# A nanobody against a UPF0033 domain, substitution by substitution

The starting design is a nanobody that rests its three binding loops, CDR1, CDR2 and CDR3, on a mostly helical face of a UPF0033 domain-containing protein from Actinomycetota. All structures and effects here come from comparing computed models of the interface, and none is measured.

Target sequence: MTYQIDVTIDAKGQKCPMPVLLASRAARKLASGQILLVEATDGGSRTDIPSWAKDTGNELLERTSENGVYRYIIRKK

Starting design: EVQLVESGGGLVQPGGSLRLSCAASGFSIGYNHMSWVRQAPGKGLEWIGRIAIYGAIKYNPSLKSLVTISRDNSKNTLYLQMNSLRAEDTATYYCAKSAHPAGASLGLDGLAYWGQGTTVTVSS

This is the structural model for those sequences.
């Protein structure tokens, strides 16, 4: 819990590719260095979110899984 | 049913320009990464580039100066603009996608759905 979250995106219950699309839209509104938390339940997010971060230059700081919820913490480049 | 139909190929003179279209049905191109690939006569497949669902475009570095990928989500159509065409650009051009809408792969790996192709001939 070392990050201050600026925006949280609730993508639970959303199917691929909605978690990564919602993450991308949210990230476009952030300033450089701001922190995005994405919560998703679709297993495809485990590939899509990291791939999006790499593809766009955003930094995936943390990913965790608990009780079927995947949490991704991303720093906007 | 996923279908991809390329069009716009034909005969063009060296130095010319051509825009290819890929009409998609059975899925939304705005929710899928989409790729262009070509195959020159007697040669292997050559990946041209990919547009991601979030708009980021990656090109084969050797072709980057020759092509531009775009799409129109309202028409469910992918485009390939080609400029300054050379004889070596003679090929069948395909659009393609993986089975997974937002798969990470660049290049040919994982492409599962293909169109029939449209043939471009660059000749005097």
């Amino acid at each position: 819990m070392t990050y201050q979250i600026d925006v949280t995106i609730d993508a639970k219950g959303q199917k691929c590719p909605m978690p990564v699309l919602l993450a991308s839209r949210a990230a476009r509104k952030l300033a450089s260095g701001q922190i995005l938390l994405v919560e998703a339940t679709d297993g495809g997010s485990r590939t899509d979110i990291p791939s999006w971060a790499k593809d766009t230059g955003n930094e995936l700081l943390e990913r965790t899984s608990e009780n079927g919820v995947y949490r991704y913490i991303i720093r906007k480049k | 049913e996923v279908q991809l139909v390329e069009s716009g190929g034909g005969l063009v003179q060296p130095g010319g320009s051509l825009r290819l279209s890929c009409a998609a049905s059975g899925f939304s191109i705005g929710y899928n990464h989409m790729s262009w690939v070509r195959q020159a006569p007697g040669k292997g497949l050559e990946w041209i580039g990919r547009i991601a669902i979030y708009g980021a475009i990656k090109y084969n570095p050797s072709l980057k100066s020759l092509v531009t990928i775009s799409r129109d989500n309202s028409k469910n159509t992918l485009y390939l603009q080609m400029n300054s065409l050379r004889a070596e650009d003679t090929a069948t051009y395909y659009c393609a996608k993986s089975a997974h809408p937002a798969g990470a792969s660049l290049g040919l790996d994982g492409l599962a759905y293909w169109g029939q192709g449209t043939t471009v001939t660059v000749s005097s």

Residues are numbered sequentially along each chain, not by an antibody scheme. In CDR2, Arg50 forms a salt bridge with target Asp55, while Tyr54 hydrogen-bonds to that aspartate and lies against target Val20, Ser24, Trp52, Asp55 and Thr56. Binder Ile53 and, from CDR1, Tyr31 cover a nonpolar patch formed by target Pro17 and Leu21. In CDR3, Pro101 meets target Cys16 and Ala102 meets target Asp48.

Each trial modifies the running best, initially this design, and is compared with it. Substitutions always refer to the binder.

## CDR2 and the Pro17 patch

Trial 1, Arg50Asn/Ile53Glu, is predicted to weaken binding greatly. The variant cannot be placed reliably on the target, so its contacts are unknown. Asparagine lacks the charge for a salt bridge with target Asp55, and glutamate brings a charge to a nonpolar patch. Either could be responsible.

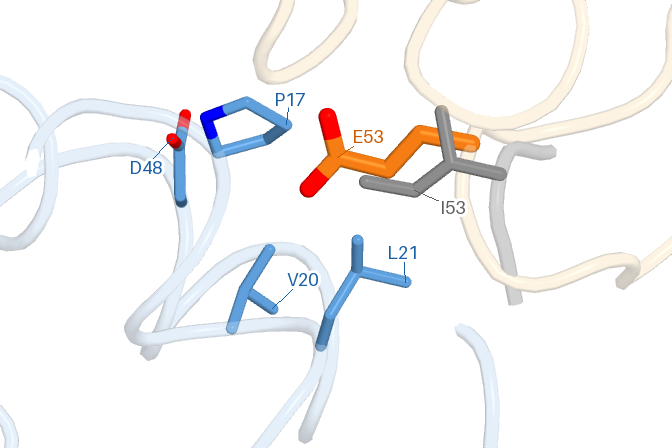
Ile53Glu is laid onto the earlier pose, with the old side chain gray, the new one orange, and target Pro17, Val20, Leu21 and Asp48 blue. These views use one predicted model apiece and draw its polar contacts as dashes; some don't hold up in repeat predictions, and the text doesn't count them.

In trial 2, Ile53Phe/Gly103Phe is predicted to weaken binding sharply, and no dependable arrangement emerges. Ile53 had covered target Pro17 and Leu21, while Gly103 in CDR3 had only grazed target Asp48. A bulky ring may crowd either site, but this pair cannot tell us which.

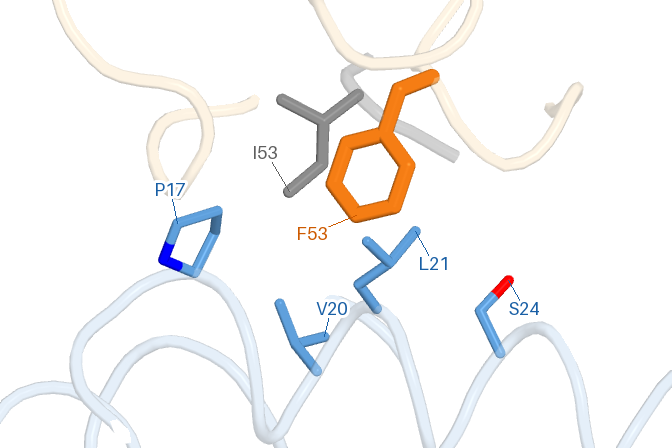
Ile53Phe is shown with target Pro17, Val20, Leu21 and Ser24.

Trial 3 makes Ile53Leu/Ala104Pro, which is predicted to strengthen binding and becomes the running best. Leu53 keeps the contact with target Pro17, though not Leu21 in this model. In CDR3, Ala104 had merely brushed target Thr47 and Ser51, whereas Pro104 settles against Thr47. Proline restricts the backbone and may steady the loop, but neither substitution can be credited alone.

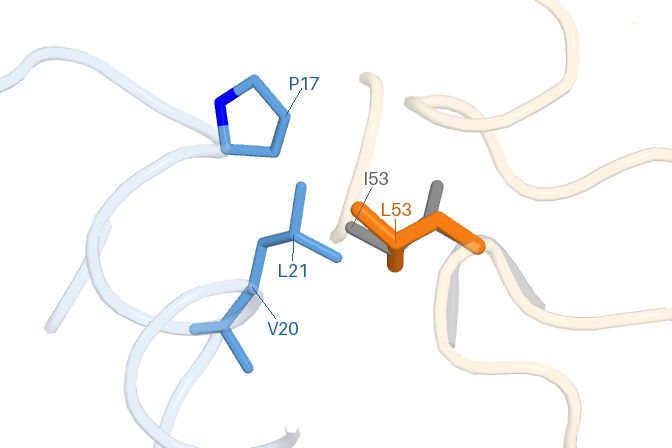
Ile53Leu appears beside target Pro17, Val20 and Leu21.

## The approach to Asp55

Ala52Gly, in trial 4, is predicted to weaken binding severely. This CDR2 alanine hardly reaches target Asp55, yet without it the binder has no trustworthy placement. The contacts do not explain the loss; glycine's flexibility may loosen the loop.

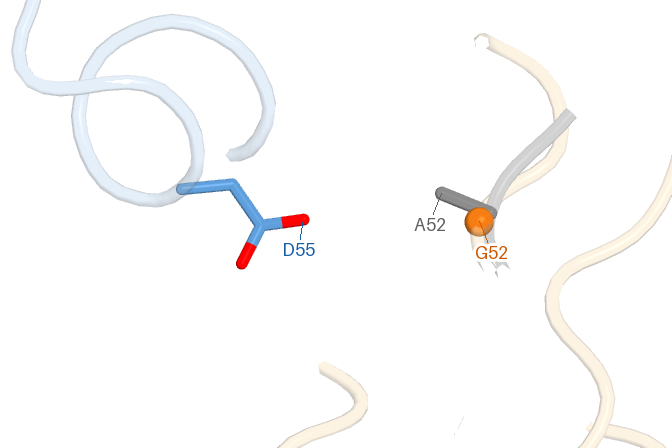
Ala52Gly is shown near target Asp55.

With Arg50Lys in trial 5, binding is predicted to weaken. Lysine retains the salt bridge to target Asp55, binder Ala56 gains contact with that residue, and binder Lys58 hydrogen-bonds to its backbone. Added contacts evidently need not mean a better interface. Arginine's flat, forked end may pair with the carboxylate better than lysine's single amine does.

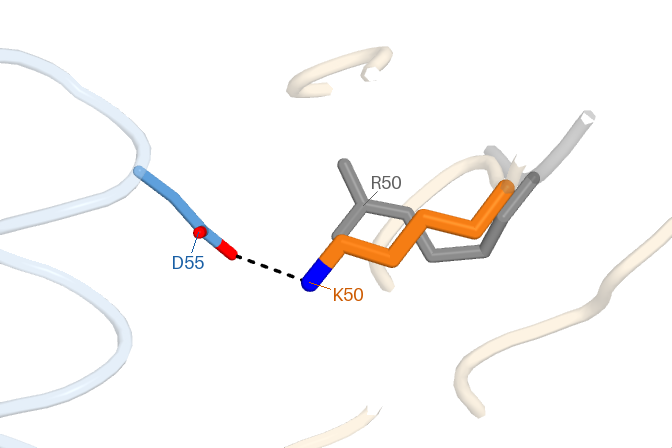
Arg50Lys is drawn with target Asp55.

## CDR1 and Leu21

Trial 6, Tyr31Leu, is predicted to leave binding about the same. Leucine still touches target Pro17 but gives up Leu21, suggesting that a smaller nonpolar side chain can serve here. The running best keeps Tyr31.

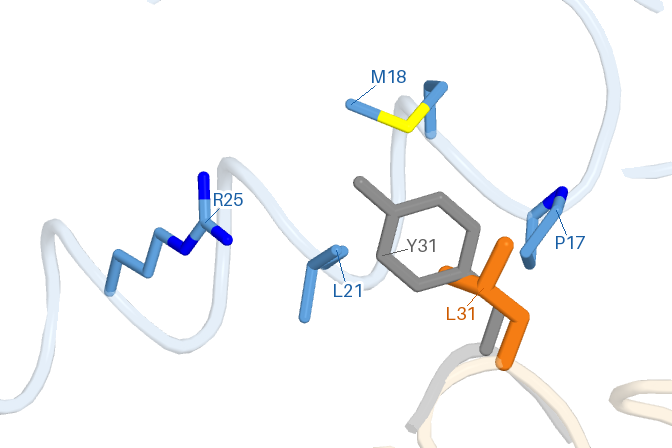
Tyr31Leu appears with target Pro17, Met18, Leu21 and Arg25.

## CDR2 along the target helices

Trial 7 combines Tyr54Met/Gly103Phe and is predicted to weaken binding greatly, leaving the binder's position uncertain. Tyr54 had nestled among target Val20, Trp52, Asp55 and Thr56, and methionine has neither its ring nor its hydroxyl for bonding to Asp55. The added bulk near target Asp48 could also be to blame.

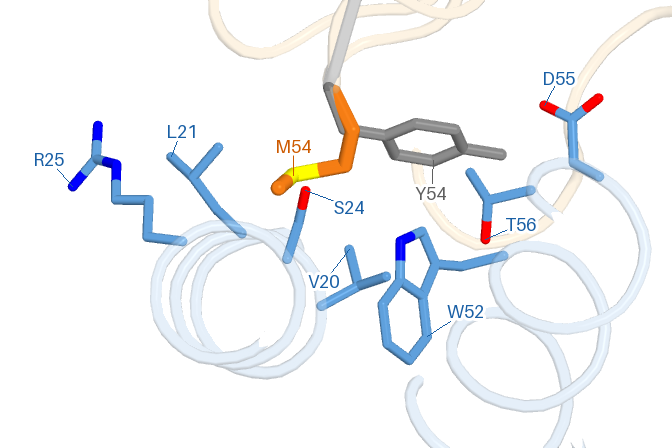
Tyr54Met is laid onto the earlier pose, among target residues including Val20, Trp52, Asp55 and Thr56.

In trial 8, Ala56Phe is predicted to strengthen binding, and it is carried forward. Alanine only skims target Asp55 and Thr56, while phenylalanine lies against Asp55. The ring probably fills space that a methyl group leaves open, without bringing another negative charge near the aspartate.

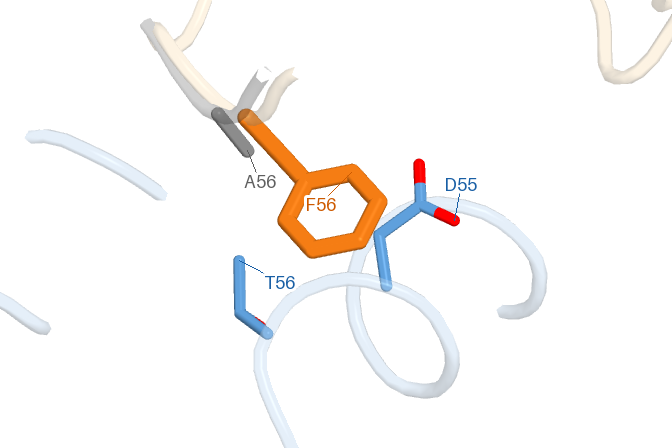
Ala56Phe is shown beside target Asp55 and Thr56.

For Tyr54Ile in trial 9, the prediction is much weaker binding. No reliable complex replaces the one in which tyrosine contacts target Val20, Trp52, Asp55 and Thr56. This single substitution suggests that nonpolar bulk is not enough: isoleucine is shorter, and its side chain cannot hydrogen-bond.

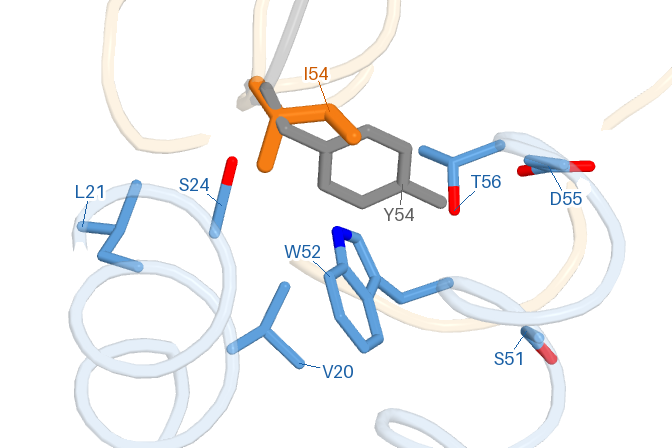
Tyr54Ile is drawn among target residues including Val20, Trp52, Asp55 and Thr56.

Trial 10, Tyr54Gln, is also predicted to weaken binding greatly, with no convincing placement. Glutamine could in principle donate a hydrogen bond to target Asp55, but it lacks a broad, rigid face for target Val20 and Trp52. The site appears to need shape and polarity together.

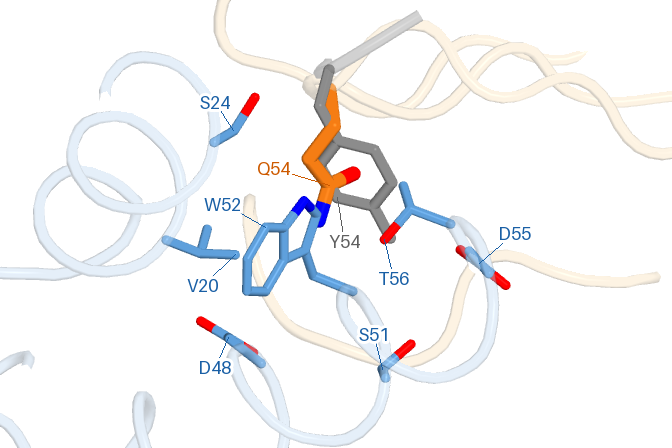
Tyr54Gln is laid onto the earlier pose near target Val20, Trp52, Asp55 and Thr56.

Lys58His, in trial 11, is predicted to strengthen binding and joins the running best. Lysine has no consistent partner, whereas histidine both rests against target Asp55 and hydrogen-bonds to it. A compact ring may hold its donor in place better than a flexible chain. Across the interface, binder Pro104 regains contact with target Thr47, which comes and goes between models.

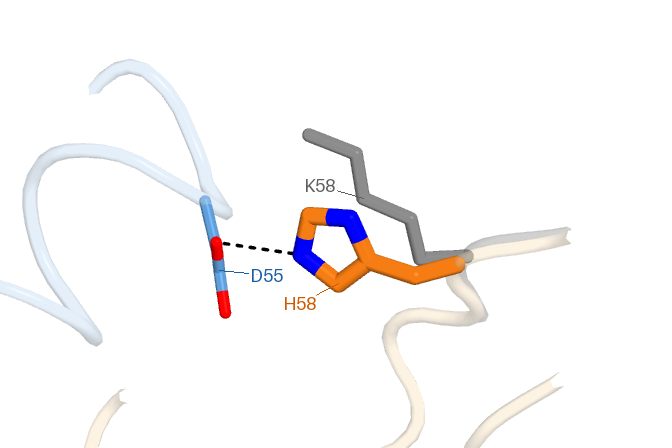
Lys58His appears with target Asp55.

## CDR3 and the Cys16 loop

Trial 12 introduces Pro101Tyr, and binding is predicted to weaken sharply. Proline sits against target Cys16 and Pro17, but tyrosine finds no lasting contact. Elsewhere, binder Tyr31 shifts from target Met18 to Pro17, binder Tyr54 loses target Thr56, and binder Ala102 loses target Asp48. Such scattered changes suggest that proline helps seat the whole nanobody.

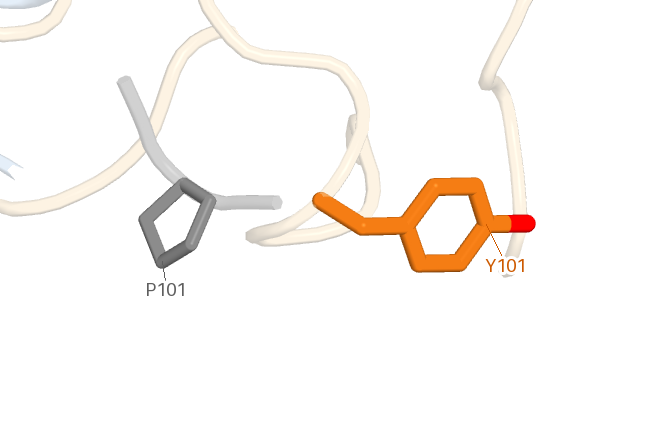
Pro101Tyr is shown with the old binder laid onto the new pose and no target residue close enough to draw.

## The side chains around Asp55

In trial 13, His58Tyr is predicted to weaken binding. Tyrosine preserves both the packing and the hydrogen bond with target Asp55, so the local contacts offer no explanation. Binder Ala102 gains target Pro17 while binder Tyr54 loses target Val20, hinting that the longer side chain shifts the fit.

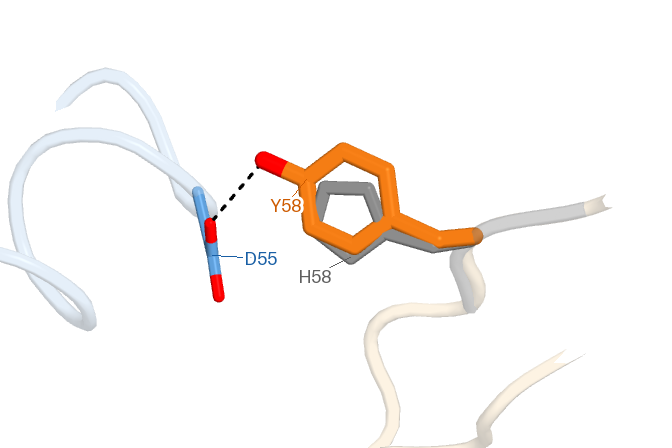
His58Tyr is drawn beside target Asp55.

Phe56Asp, in trial 14, is predicted to weaken binding severely. Where the ring lay against target Asp55, the new aspartate scarcely reaches target Asp55 or Thr56, and binder His58 loses its hydrogen bond to Asp55. Lost packing and repulsion between carboxylates are both plausible causes.

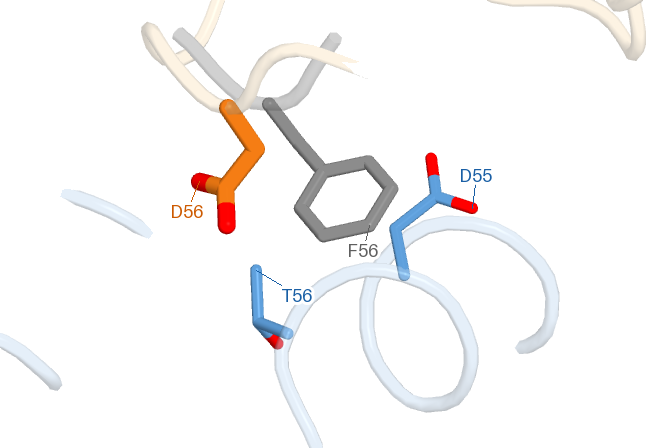
Phe56Asp is shown with target Asp55 and Thr56.

Trial 15 makes Tyr54Thr, which is predicted to weaken binding greatly and leaves the docking unresolved. In the running best, Tyr54 touches target Val20, Trp52, Asp55 and Thr56, hydrogen-bonds to Asp55, and makes a backbone hydrogen bond with target Arg28. Threonine has a hydroxyl, but probably holds it too near the backbone to match tyrosine's reach.

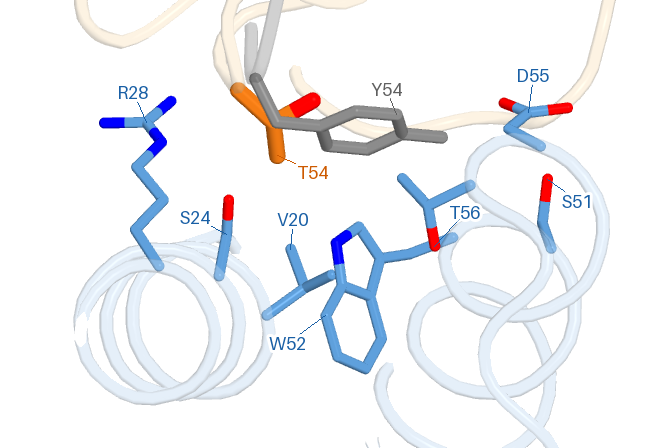
Tyr54Thr appears among target residues including Val20, Arg28, Trp52, Asp55 and Thr56.

## CDR3 beside Thr47 and Asp48

With Pro104Phe in trial 16, binding is predicted to weaken. Both residues lie against target Thr47, so the contacts do not account for the difference. Proline's value may lie in shaping the loop, which a larger side chain would not replace.

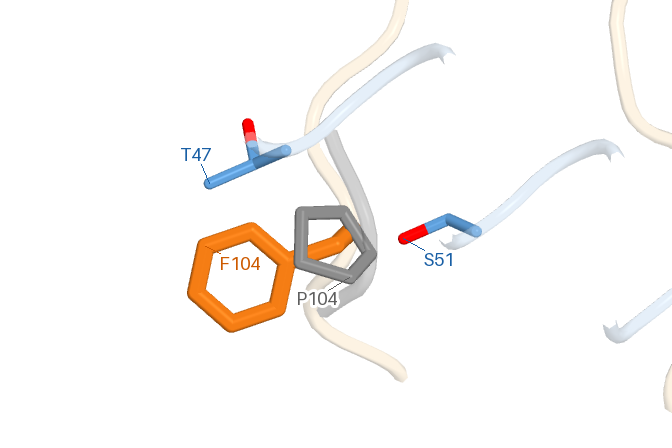
Pro104Phe is drawn with target Thr47 and Ser51.

Trial 17, Gly103Phe, is predicted to weaken binding greatly. Glycine lightly touches target Asp48 and Ser51, whereas phenylalanine makes no stable contact. Binder Ala102 loses target Asp48, although binder Tyr31 gains target Pro17. The loop may need glycine's small size or backbone freedom. This substitution could therefore explain trials 2 and 7, leaving the separate effects of Ile53Phe and Tyr54Met unknown.

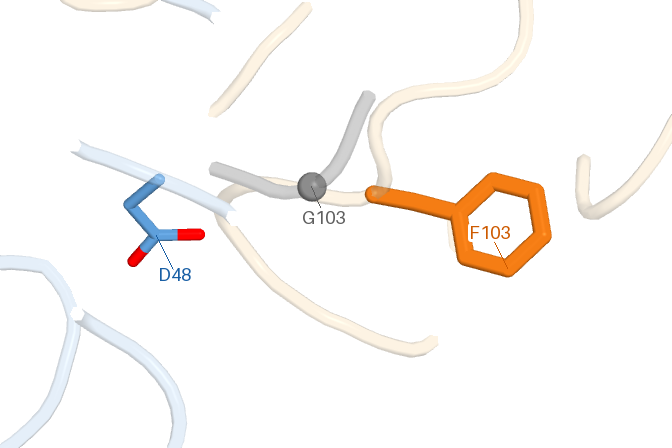
Gly103Phe is shown near target Asp48.

## The whole interface

The best design overall carries Ile53Leu/Ala56Phe/Lys58His/Ala104Pro. It is predicted to bind far more strongly than the start, and its interface is modelled with confidence.

Final design: EVQLVESGGGLVQPGGSLRLSCAASGFSIGYNHMSWVRQAPGKGLEWIGRIALYGFIHYNPSLKSLVTISRDNSKNTLYLQMNSLRAEDTATYYCAKSAHPAGPSLGLDGLAYWGQGTTVTVSS

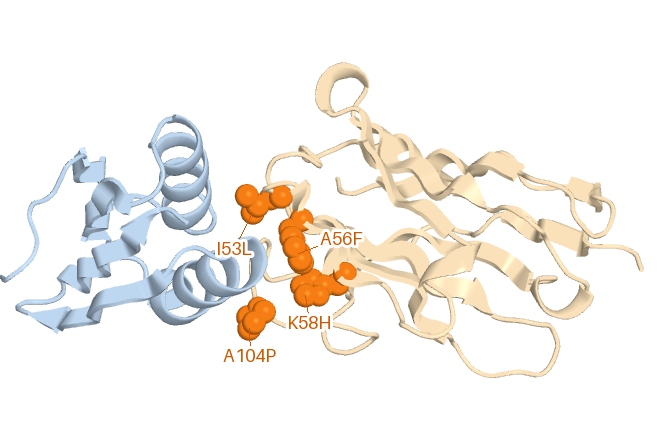
The final complex shows the target in pale blue and the binder in pale orange, with side chains that differ from the start as orange spheres.

The predictions favor a binder whose CDR2 surrounds target Asp55: arginine at 50 for the salt bridge, phenylalanine at 56 for packing, and histidine at 58 for a hydrogen bond. At 54 they favor tyrosine, which bonds to Asp55 while lying against target Val20 and Trp52. Nonpolar surfaces at binder positions 31 and 53 suit the patch around target Pro17 and Leu21, with some latitude at 31. In CDR3, they favor the compact run of Pro101, Ala102, Gly103 and Pro104, facing target Cys16, Pro17, Thr47 and Asp48.

They argue against nonaromatic replacements for binder Tyr54, negative charge at 56, glycine at 52, and large aromatic rings at 101, 103 or 104. Even substitutions that preserve a contact, such as Arg50Lys and His58Tyr, are predicted to weaken binding.